# An antibody against the acetylase RimI

The starting design is an antibody Fv that rests its three heavy-chain CDR loops and light-chain CDR-L1 on ribosomal protein S18 acetylase RimI from Actinomycetes. All structures and binding outcomes here are computed, not measured.

Target: MDIRVEIIRAASQELVDAFGRLLPQLSSTAKPLDYEALDRMVTCDANTVLVARTPDAIVGTLTLVLLPLPSGLRARVEDVVVDSAARGQGVAGLLTQEALRLAREAGARTVDLTSRPDRAAANRLYERLGFQVRQSTVYRFAIDA

Starting design: VH: QVQLQESGPGLVKPSETLSLTCTVSGFFFLLKDIHWVRQAPGKGLEWLGVIYTLGGENYNTPFTSRLTISVDTSKNQFSLKLSSVTAADTAVYYCARMRRRYFDHWGQGTLVTVSS VL: EIVLTQSPDFQSVTPKEKVTITCRASQSVRIFVHWYQQKPDQSPKLLIKHATTLASGIPSRFSGSGSGTDFTLTINSLEAEDAATYYCQQTFSPLSTFGQGTKLEIK

Co-folded model of the target and the binder:
Amino acid sequence: MDIRVEIIRAASQELVDAFGRLLPQLSSTAKPLDYEALDRMVTCDANTVLVARTPDAIVGTLTLVLLPLPSGLRARVEDVVVDSAARGQGVAGLLTQEALRLAREAGARTVDLTSRPDRAAANRLYERLGFQVRQSTVYRFAIDA
Amino acid sequence: QVQLQESGPGLVKPSETLSLTCTVSGFFFLLKDIHWVRQAPGKGLEWLGVIYTLGGENYNTPFTSRLTISVDTSKNQFSLKLSSVTAADTAVYYCARMRRRYFDHWGQGTLVTVSS
Amino acid sequence: EIVLTQSPDFQSVTPKEKVTITCRASQSVRIFVHWYQQKPDQSPKLLIKHATTLASGIPSRFSGSGSGTDFTLTINSLEAEDAATYYCQQTFSPLSTFGQGTKLEIK
């Protein structure tokens, strides 16, 4: 399968439709992104949004977030989703490899992500790419909960 | 505070290459797209092109064969080179920072005159 | 290429009058039209972003309206300092374009 990874720099109707298919697979409560909301997300200064494309469709996405902090430039990988019909074809690997290349080009010191412990295939991919498990607690404060 | 400053020679001979720099400060350069716009004396604004600091560029169609826009991240500098210039390339050249689809900051502009 | 056509090209105006400048796009650009003011020997200055949103520090006498193909910049009570050339710009396309400009002069 010919899979190409590209940076999204502006919204399009094709992208609105693709995110309409992909986001529910990431979060069952995700609200659809209309054209303007998608454009705000992809043009956000900190975001580099990647999609994986086949000749037939967009089949995956990943968001790279750059974090200029007092401790240095860091990056995070967020919102990785691959269409269920395209899983098992290395799409997440291609997306993550490109994200790491871009983070390196940007001079980021580290790239962090979180992954559920029960995502064995994803966790094997991240370890194979050189990610290491950190011993840190993630705390969440719910706004307006 | 955001600053953009164009610099380069004010005079360029016909057929030579016009070369300009835009030095930026007051923002994290890796998160921004820098555009180049020019204005011939007494004329309107003409968009030339953009460089994306994380790969890629787009040039206005008439300039695709003559224009190169690049970035040097170690110097916080964006560069424009326009080859094979003629008198029609005489203009004030601006760099501008795009944020969320609009230019929120412009450089002061630098006049380049193409003359023998 | 998306062509932006401004109207009028030139207008001589009296202070306190309402001034309307239009910008028509050759195809839909949704809300991605922005308005700039340029005084002689100065860089352009952002007035209106995303068709209707006033830029920071811009007086409230300026306003913008429209979406799709038809856009309007309005100056509700012209001040002498508003004598300038005004440009619309579309950024819907990766290949951005400007309107030809509208010059306002004070009578």
């Amino acid at each position: 399968m010919d899979i190409r990874v590209e940076i999204i720099r502006a919204a399009s109707q094709e992208l609105v439709d693709a995110f309409g298919r992909l986001l529910p697979q990431l979060s069952s409560t995700a609200k659809p992104l209309d054209y303007e909301a998608l454009d705000r997300m992809v043009t956000c200064d900190a975001n580099t949004v990647l999609v994986a494309r086949t000749p037939d469709a967009i089949v995956g996405t990943l968001t790279l977030v750059l974090l200029p902090l007092p401790s240095g430039l860091r990056a995070r990988v967020e919102d990785v989703v691959v269409d269920s019909a395209a899983r098992g074809q290395g799409v997440a690997g291609l997306l993550t490899q490109e994200a790491l290349r871009l983070a390196r080009e940007a001079g980021a010191r580290t790239v962090d992500l979180t992954s559920r412990p029960d995502r064995a295939a994803a966790n094997r991919l991240y370890e194979r790419l050189g990610f290491q498990v950190r011993q840190s607690t993630v705390y969440r404060f719910a706004i307006d909960a | 505070q955001v600053q953009l400053q164009e610099s380069g020679p004010g005079l360029v001979k016909p057929s030579e290459t016009l070369s300009l720099t835009c030095t930026v400060s007051g923002f994290f350069f890796l998160l921004k797209d820098i555009h180049w716009v020019r204005q011939a004396p007494g004329k309107g604004l003409e968009w030339l092109g953009v460089i994306y600091t994380l790969g890629g560029e787009n040039y206005n169609t008439p300039f695709t064969s003559r224009l190169t826009i690049s970035v040097d991240t170690s110097k916080n500098q964006f560069s424009l080179k326009l080859s094979s210039v003629t008198a029609a390339d005489t203009a004030v050249y601006y760099c501008a920072r795009m944020r969320r689809r609009y230019f929120d900051h412009w450089g002061q502009g630098t006049l380049v005159t193409v003359s023998s | 290429e998306i062509v932006l056509t401004q109207s009028p090209d030139f207008q001589s105006v009296t202070p306190k009058e309402k001034v309307t400048i239009t910008c028509r796009a050759s195809q839909s650009v949704r809300i991605f039209v922005h308005w700039y003011q340029q005084k002689p020997d100065q860089s352009p200055k952002l007035l209106i972003k995303h068709a209707t949103t006033l830029a920071s520090g811009i007086p409230s006498r300026f306003s913008g309206s429209g979406s799709g193909t038809d856009f309007t910049l309005t100056i509700n009570s012209l001040e002498a300092e508003d004598a300038a050339t005004y440009y619309c710009q579309q950024t819907f396309s990766p290949l951005s374009t400007f309107g030809q400009g509208t010059k306002l002069e004070i009578k």

Numbering is sequential along each chain. Heavy Phe28 lies against target Pro68 and Leu73, while heavy Tyr52 and Gly55 meet target Arg9. Heavy Lys32, heavy Arg101 and light Arg30 form salt bridges with target Asp45, Asp39 and Glu36, respectively. Each variant is made from, and compared with, the best design so far, called the reference.

## CDR-H2 and its neighbouring loops

Problem: What follows from heavy Leu54 to Arg, heavy Met98 to Gln and light Phe32 to Tyr?

Solution: Computed binding goes up, making this the reference. Heavy position 54 trades packing on target Ala106 for a hydrogen bond to target Thr48. Light Tyr32 keeps the ring against target Tyr35 and Asp39 and, now carrying a hydroxyl, hydrogen-bonds to the latter. Heavy position 98 has no lasting contact. No mutation can be credited alone.

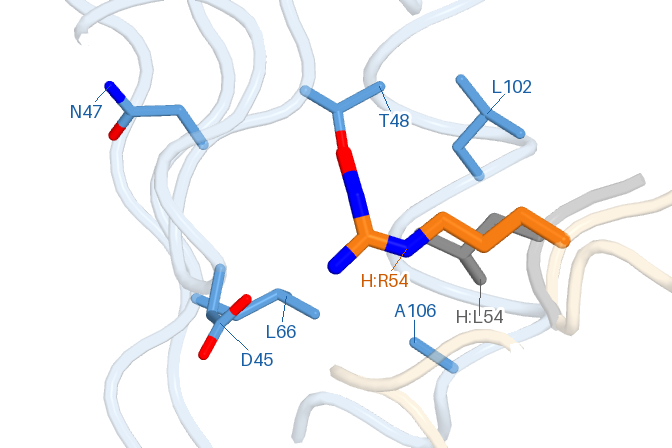
Heavy Leu54 to Arg near target Thr48 and Ala106, with the old side chain gray, the new orange and the target blue. Only one of the repeated predictions is pictured each time, with dashes for its possible hydrogen bonds; some don't hold up in repeat predictions, and the text doesn't count them.

Problem: How do heavy Leu31 to Phe, Arg54 to Leu and Arg100 to Gln fare?

Solution: Computed binding holds level, and the reference stays. Heavy Leu54 swaps the hydrogen bond for packing on target Leu102 and Ala106. Heavy Phe31 keeps target Leu66 but loses Asp45, while heavy Gln100 preserves a hydrogen bond to the target Arg40 backbone.

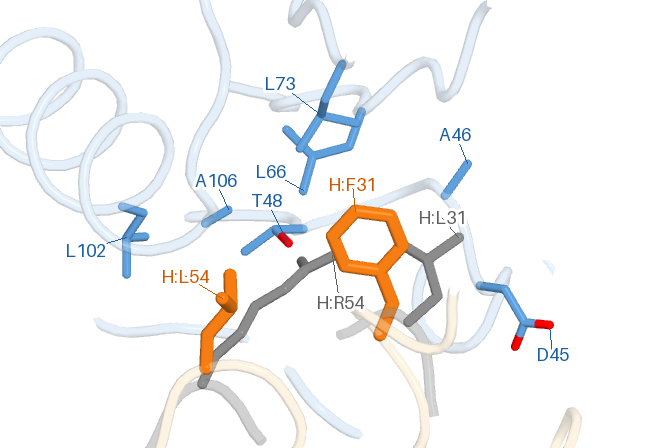
Heavy Arg54 to Leu and Leu31 to Phe near target Leu66, Leu102 and Ala106.

Problem: What does heavy Asp104 to Ser, in CDR-H3, do alone?

Solution: It sends computed binding up and is kept. Neither side chain steadily touches the target, so the effect is probably indirect. Heavy Phe29 gains target Pro68 and Leu73, and heavy Lys32 bonds to the target Cys44 backbone, although other CDR-H1 packing is lost.

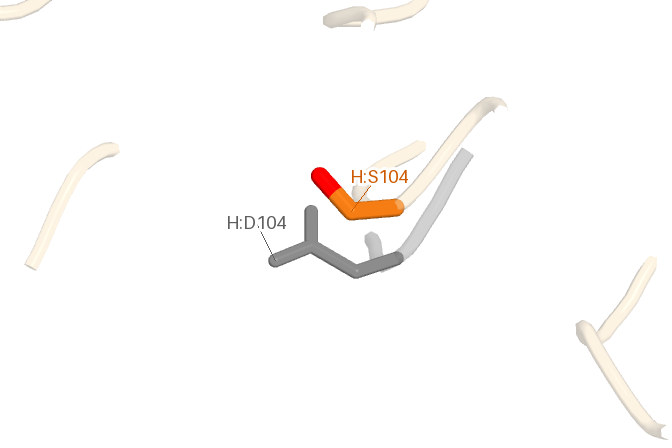
Heavy Asp104 to Ser, with no target residue close enough to draw.

Problem: What about heavy Arg54 to Phe, Arg99 to Lys and Arg101 to Gly?

Solution: Computed binding goes down. Heavy Phe54 spreads over the patch around target Ile7 and Leu102, but heavy positions 99 and 101 lose their salt bridges to target Asp45 and Asp39. Those charge pairs may matter more than the added packing.

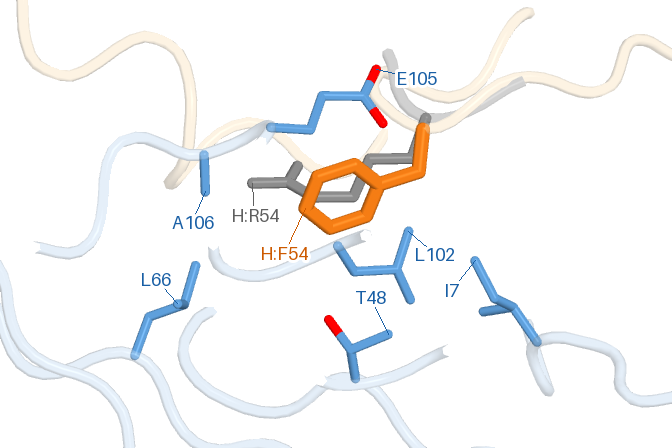
Heavy Arg54 to Phe near target Ile7, Leu102 and Ala106.

## CDR-H1

Problem: How does the design respond to heavy Phe29 to Pro, Ile34 to Val and Thr53 to Val?

Solution: Its computed binding goes down. Heavy Pro29 keeps target Pro68 but loses Leu73, and neither valine makes steady contact. Heavy Lys32 gives up hydrogen bonds to the backbone of target Cys44 and Asn47, and pairs with target Asp45 in place of heavy Arg97, possibly a poor exchange.

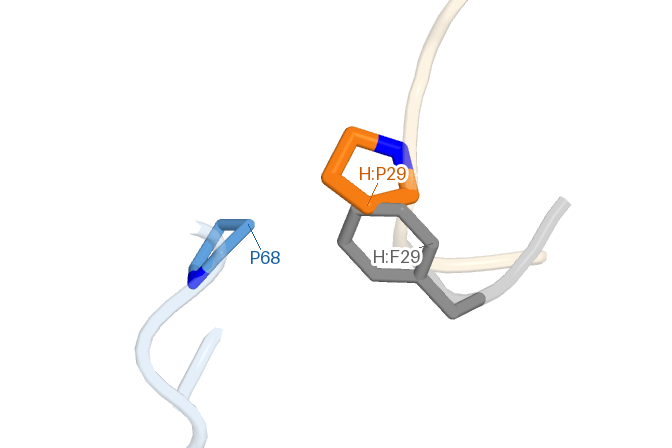
Heavy Phe29 to Pro near target Pro68, with the old binder laid onto the new pose.

Problem: What if heavy Phe29 to Pro comes with heavy Leu31 to Ile?

Solution: Computed binding goes up, and both carry forward. Heavy Pro29 touches target Leu73, heavy Phe27 settles onto target Pro68 and Leu73, and heavy Ile31 has no steady contact. Proline restricts the backbone and may reshape the loop, with a result that seems to depend on accompanying mutations.

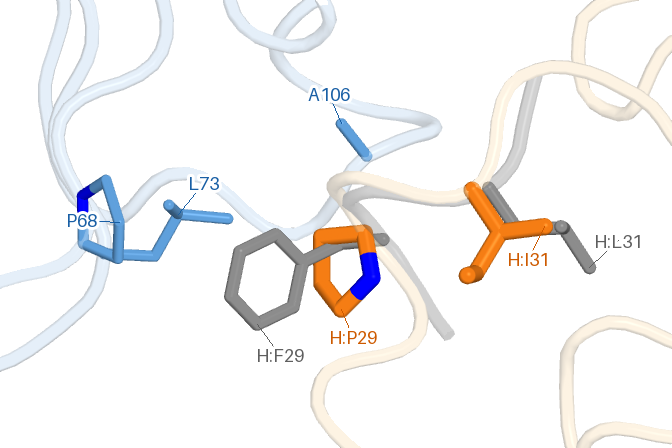
Heavy Phe29 to Pro and Leu31 to Ile near target Pro68 and Leu73.

## Around the target's charged residues

Problem: What comes of heavy Tyr52 to Trp with light Arg30 to Ile and Tyr32 to Phe?

Solution: Computed binding goes down sharply. No reliable pose emerges, so the new contacts are unknown. Isoleucine cannot keep light Arg30's salt bridge to target Glu36, and tryptophan may fit poorly against target Arg9.

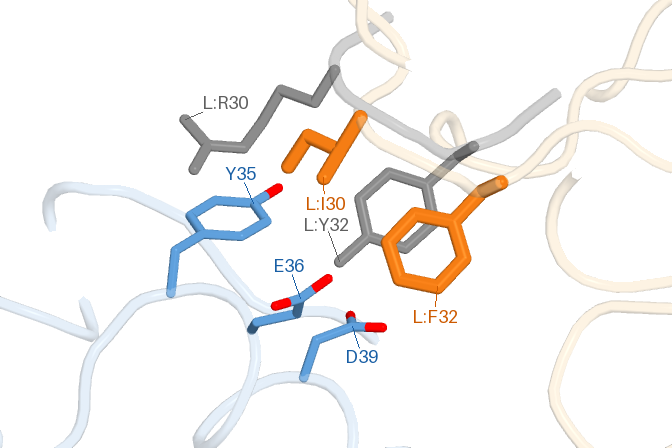
Light Tyr32 to Phe and Arg30 to Ile near target Tyr35, Glu36 and Asp39.

Problem: Where do heavy Gly55 to Arg and Arg101 to Ser lead?

Solution: Computed binding goes far down, and the pose changes. Heavy position 55 loses its backbone hydrogen bond to target Arg9, pairing instead with target Glu6 beside the like-charged target Arg4. Heavy Ser101 cannot form the salt bridge to target Asp39. Either loss could unseat the antibody.

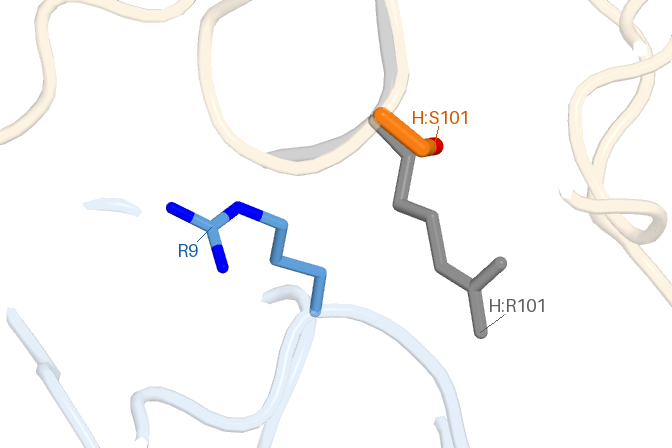
Heavy Arg101 to Ser near target Arg9, with the old binder laid onto the new pose.

Problem: What is the effect of heavy Arg54 to Tyr, heavy Arg97 to Lys and light Phe92 to Tyr?

Solution: They bring computed binding down. Heavy Tyr54 packs broadly and bonds to the target Leu102 backbone, and light Tyr92 stays on target Tyr35. Heavy Lys97, however, loses the salt bridge to target Asp45, suggesting that arginine's reach matters as well as its charge.

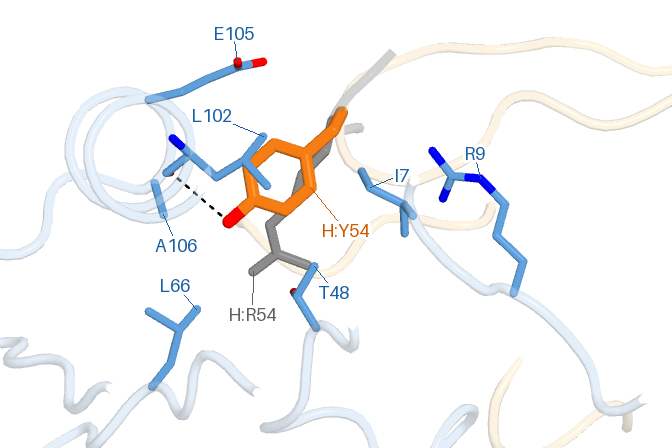
Heavy Arg54 to Tyr near target Ile7, Leu102 and Glu105.

## CDR-H3

Problem: Does heavy Phe103 to Leu matter by itself?

Solution: Computed binding is essentially unchanged, so the reference stands. Neither residue has a lasting target contact.

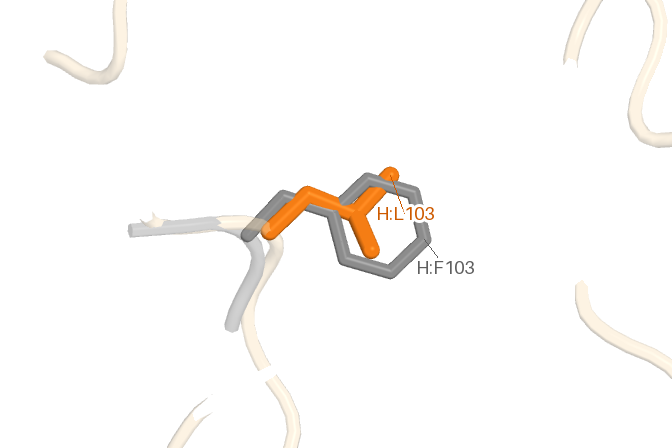
Heavy Phe103 to Leu, with no target residue near enough to show.

Problem: What happens with heavy Arg100 to Tyr and Arg101 to Gly?

Solution: Computed binding goes down steeply. Heavy Tyr100 removes a positive charge beside target Arg40 and rests on target Thr43 and Cys44. Heavy Gly101 loses target Ala10 and the salt bridge to target Asp39, the likelier cause.

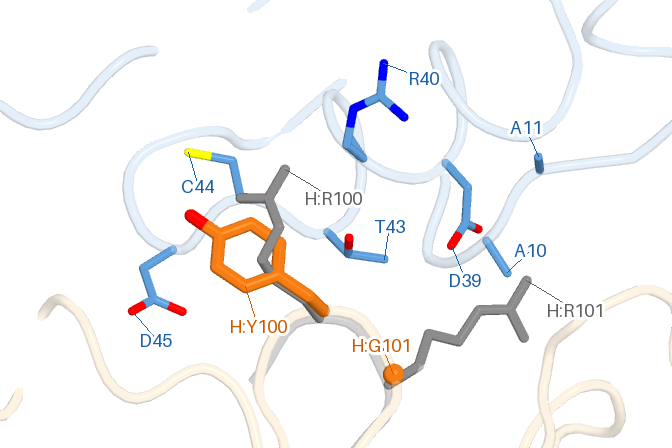
Heavy Arg100 to Tyr and Arg101 to Gly near target Asp39, Arg40 and Thr43.

Problem: And heavy Glu57 to Asp, Arg100 to Gln and Phe103 to Leu?

Solution: Computed binding stays about the same, and none is kept. Heavy Gln100 replaces the like-charge pairing with hydrogen bonds to target Thr43 and the target Arg40 backbone, without evident net benefit. The other two positions make no steady contact.

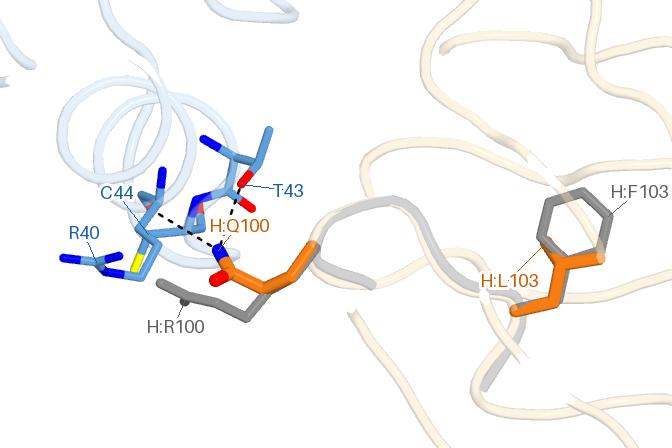
Heavy Arg100 to Gln and Phe103 to Leu near target Arg40 and Thr43.

## Across the heavy-chain loops

Problem: How do heavy Phe27 to Trp, Gly55 to Tyr and Arg100 to Lys compare with the reference?

Solution: They take computed binding far down. Heavy Trp27 still covers target Pro68 and Leu73, and heavy Lys100 only grazes the target. Heavy Tyr55 leans on target Arg9 without the backbone hydrogen bond, which may need glycine's flexibility.

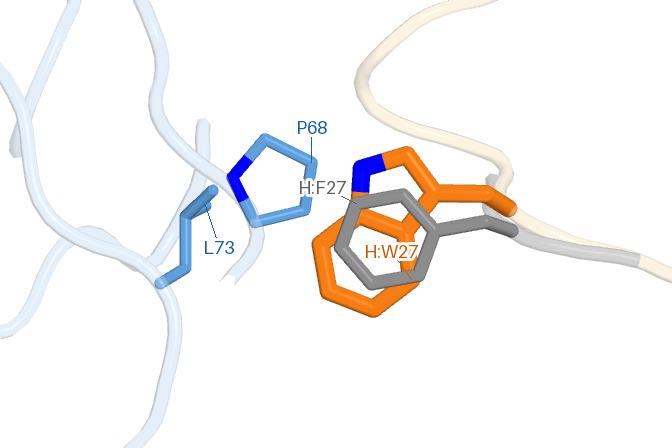
Heavy Phe27 to Trp near target Pro68 and Leu73.

Problem: What results from heavy Arg54 to Phe, Arg100 to Gln and Phe103 to Leu?

Solution: Computed binding hardly moves, leaving the reference in place. Heavy Phe54 covers the patch around target Leu102 and heavy Gln100 bonds to target Arg40 and Thr43, but heavy Phe27 leaves target Pro68 and Leu73. Gains and losses may cancel.

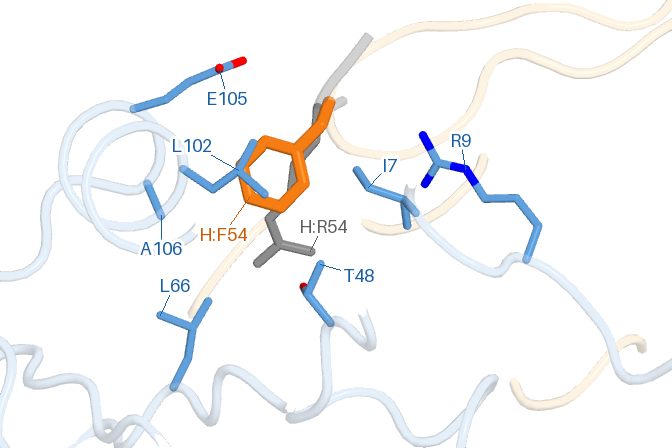
Heavy Arg54 to Phe near target Ile7, Thr48 and Leu102.

Problem: What do heavy Phe27 to Met, Pro29 to Ile and Arg54 to Ile produce?

Solution: Computed binding goes down. Heavy positions 27 and 29 both let go of the surface formed by target Pro68 and Leu73. Heavy Leu30 reaches that proline and heavy Ile54 adds target Glu105 and Ala106, apparently too little to compensate.

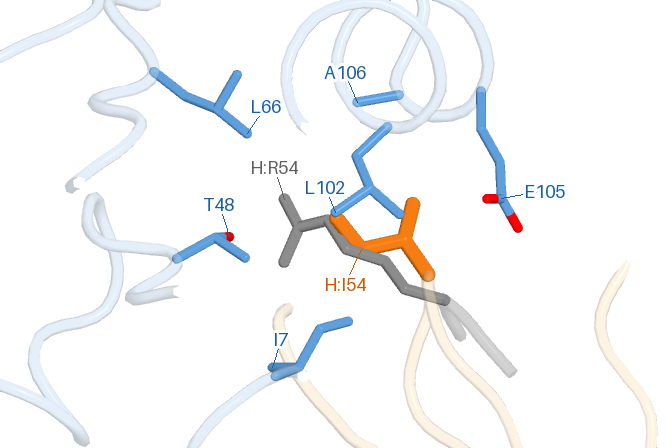
Heavy Arg54 to Ile near target Leu102, Glu105 and Ala106.

Problem: What follows from heavy Asp33 to Ala, Arg100 to Glu and Phe103 to Leu?

Solution: Computed binding goes up, giving a new reference. Heavy Glu100 only brushes target Arg40 and Thr43, so relief of repulsion is more plausible than a new bond. The other positions lack steady contacts, though removing heavy Asp33 could help indirectly.

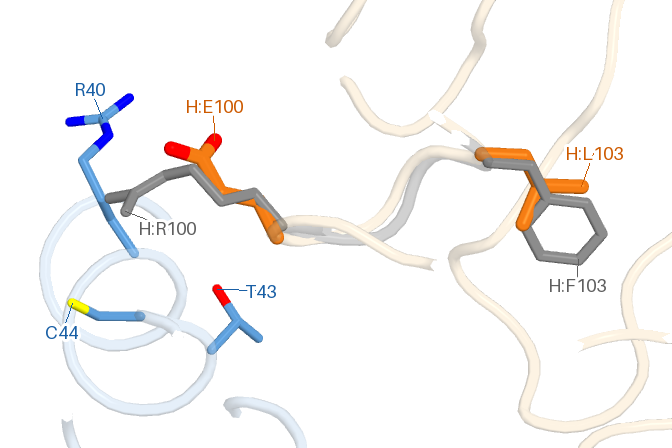
Heavy Arg100 to Glu and Phe103 to Leu near target Arg40, Thr43 and Cys44.

## The whole interface

That variant is the best overall, with computed binding far above the start.

Final design: VH: QVQLQESGPGLVKPSETLSLTCTVSGFFPLIKAIHWVRQAPGKGLEWLGVIYTRGGENYNTPFTSRLTISVDTSKNQFSLKLSSVTAADTAVYYCARQRERYLSHWGQGTLVTVSS VL: EIVLTQSPDFQSVTPKEKVTITCRASQSVRIYVHWYQQKPDQSPKLLIKHATTLASGIPSRFSGSGSGTDFTLTINSLEAEDAATYYCQQTFSPLSTFGQGTKLEIK

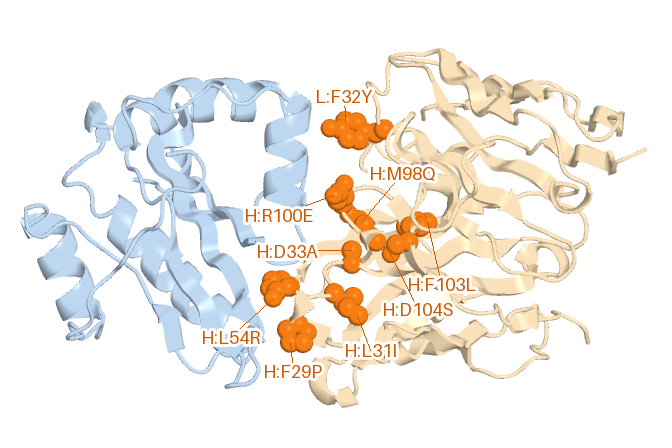
The final complex, with the target pale blue, the binder pale orange and side chains that differ from the start as orange spheres.

The predictions favor arginines facing the target's acids: heavy Arg97 and Arg99 at target Asp45, heavy Arg101 at target Asp39, and light Arg30 at target Glu36. They favor rings at heavy Phe27, over target Pro68 and Leu73, and at light Tyr32 and Phe92, against target Tyr35. Heavy Lys32 supplies hydrogen bonds to the target backbone, and heavy Gly55 offers its own backbone to target Arg9. Serine is preferred to aspartate at heavy position 104, and heavy position 100 needs no positive charge.

Although the evidence comes from combined mutations, the predictions argue against removing heavy Arg101, enlarging heavy Gly55 or shortening salt-bridging arginines to lysine. Extra hydrophobic packing at heavy position 54 never comes with higher computed binding, so it is a poor trade for any of these contacts.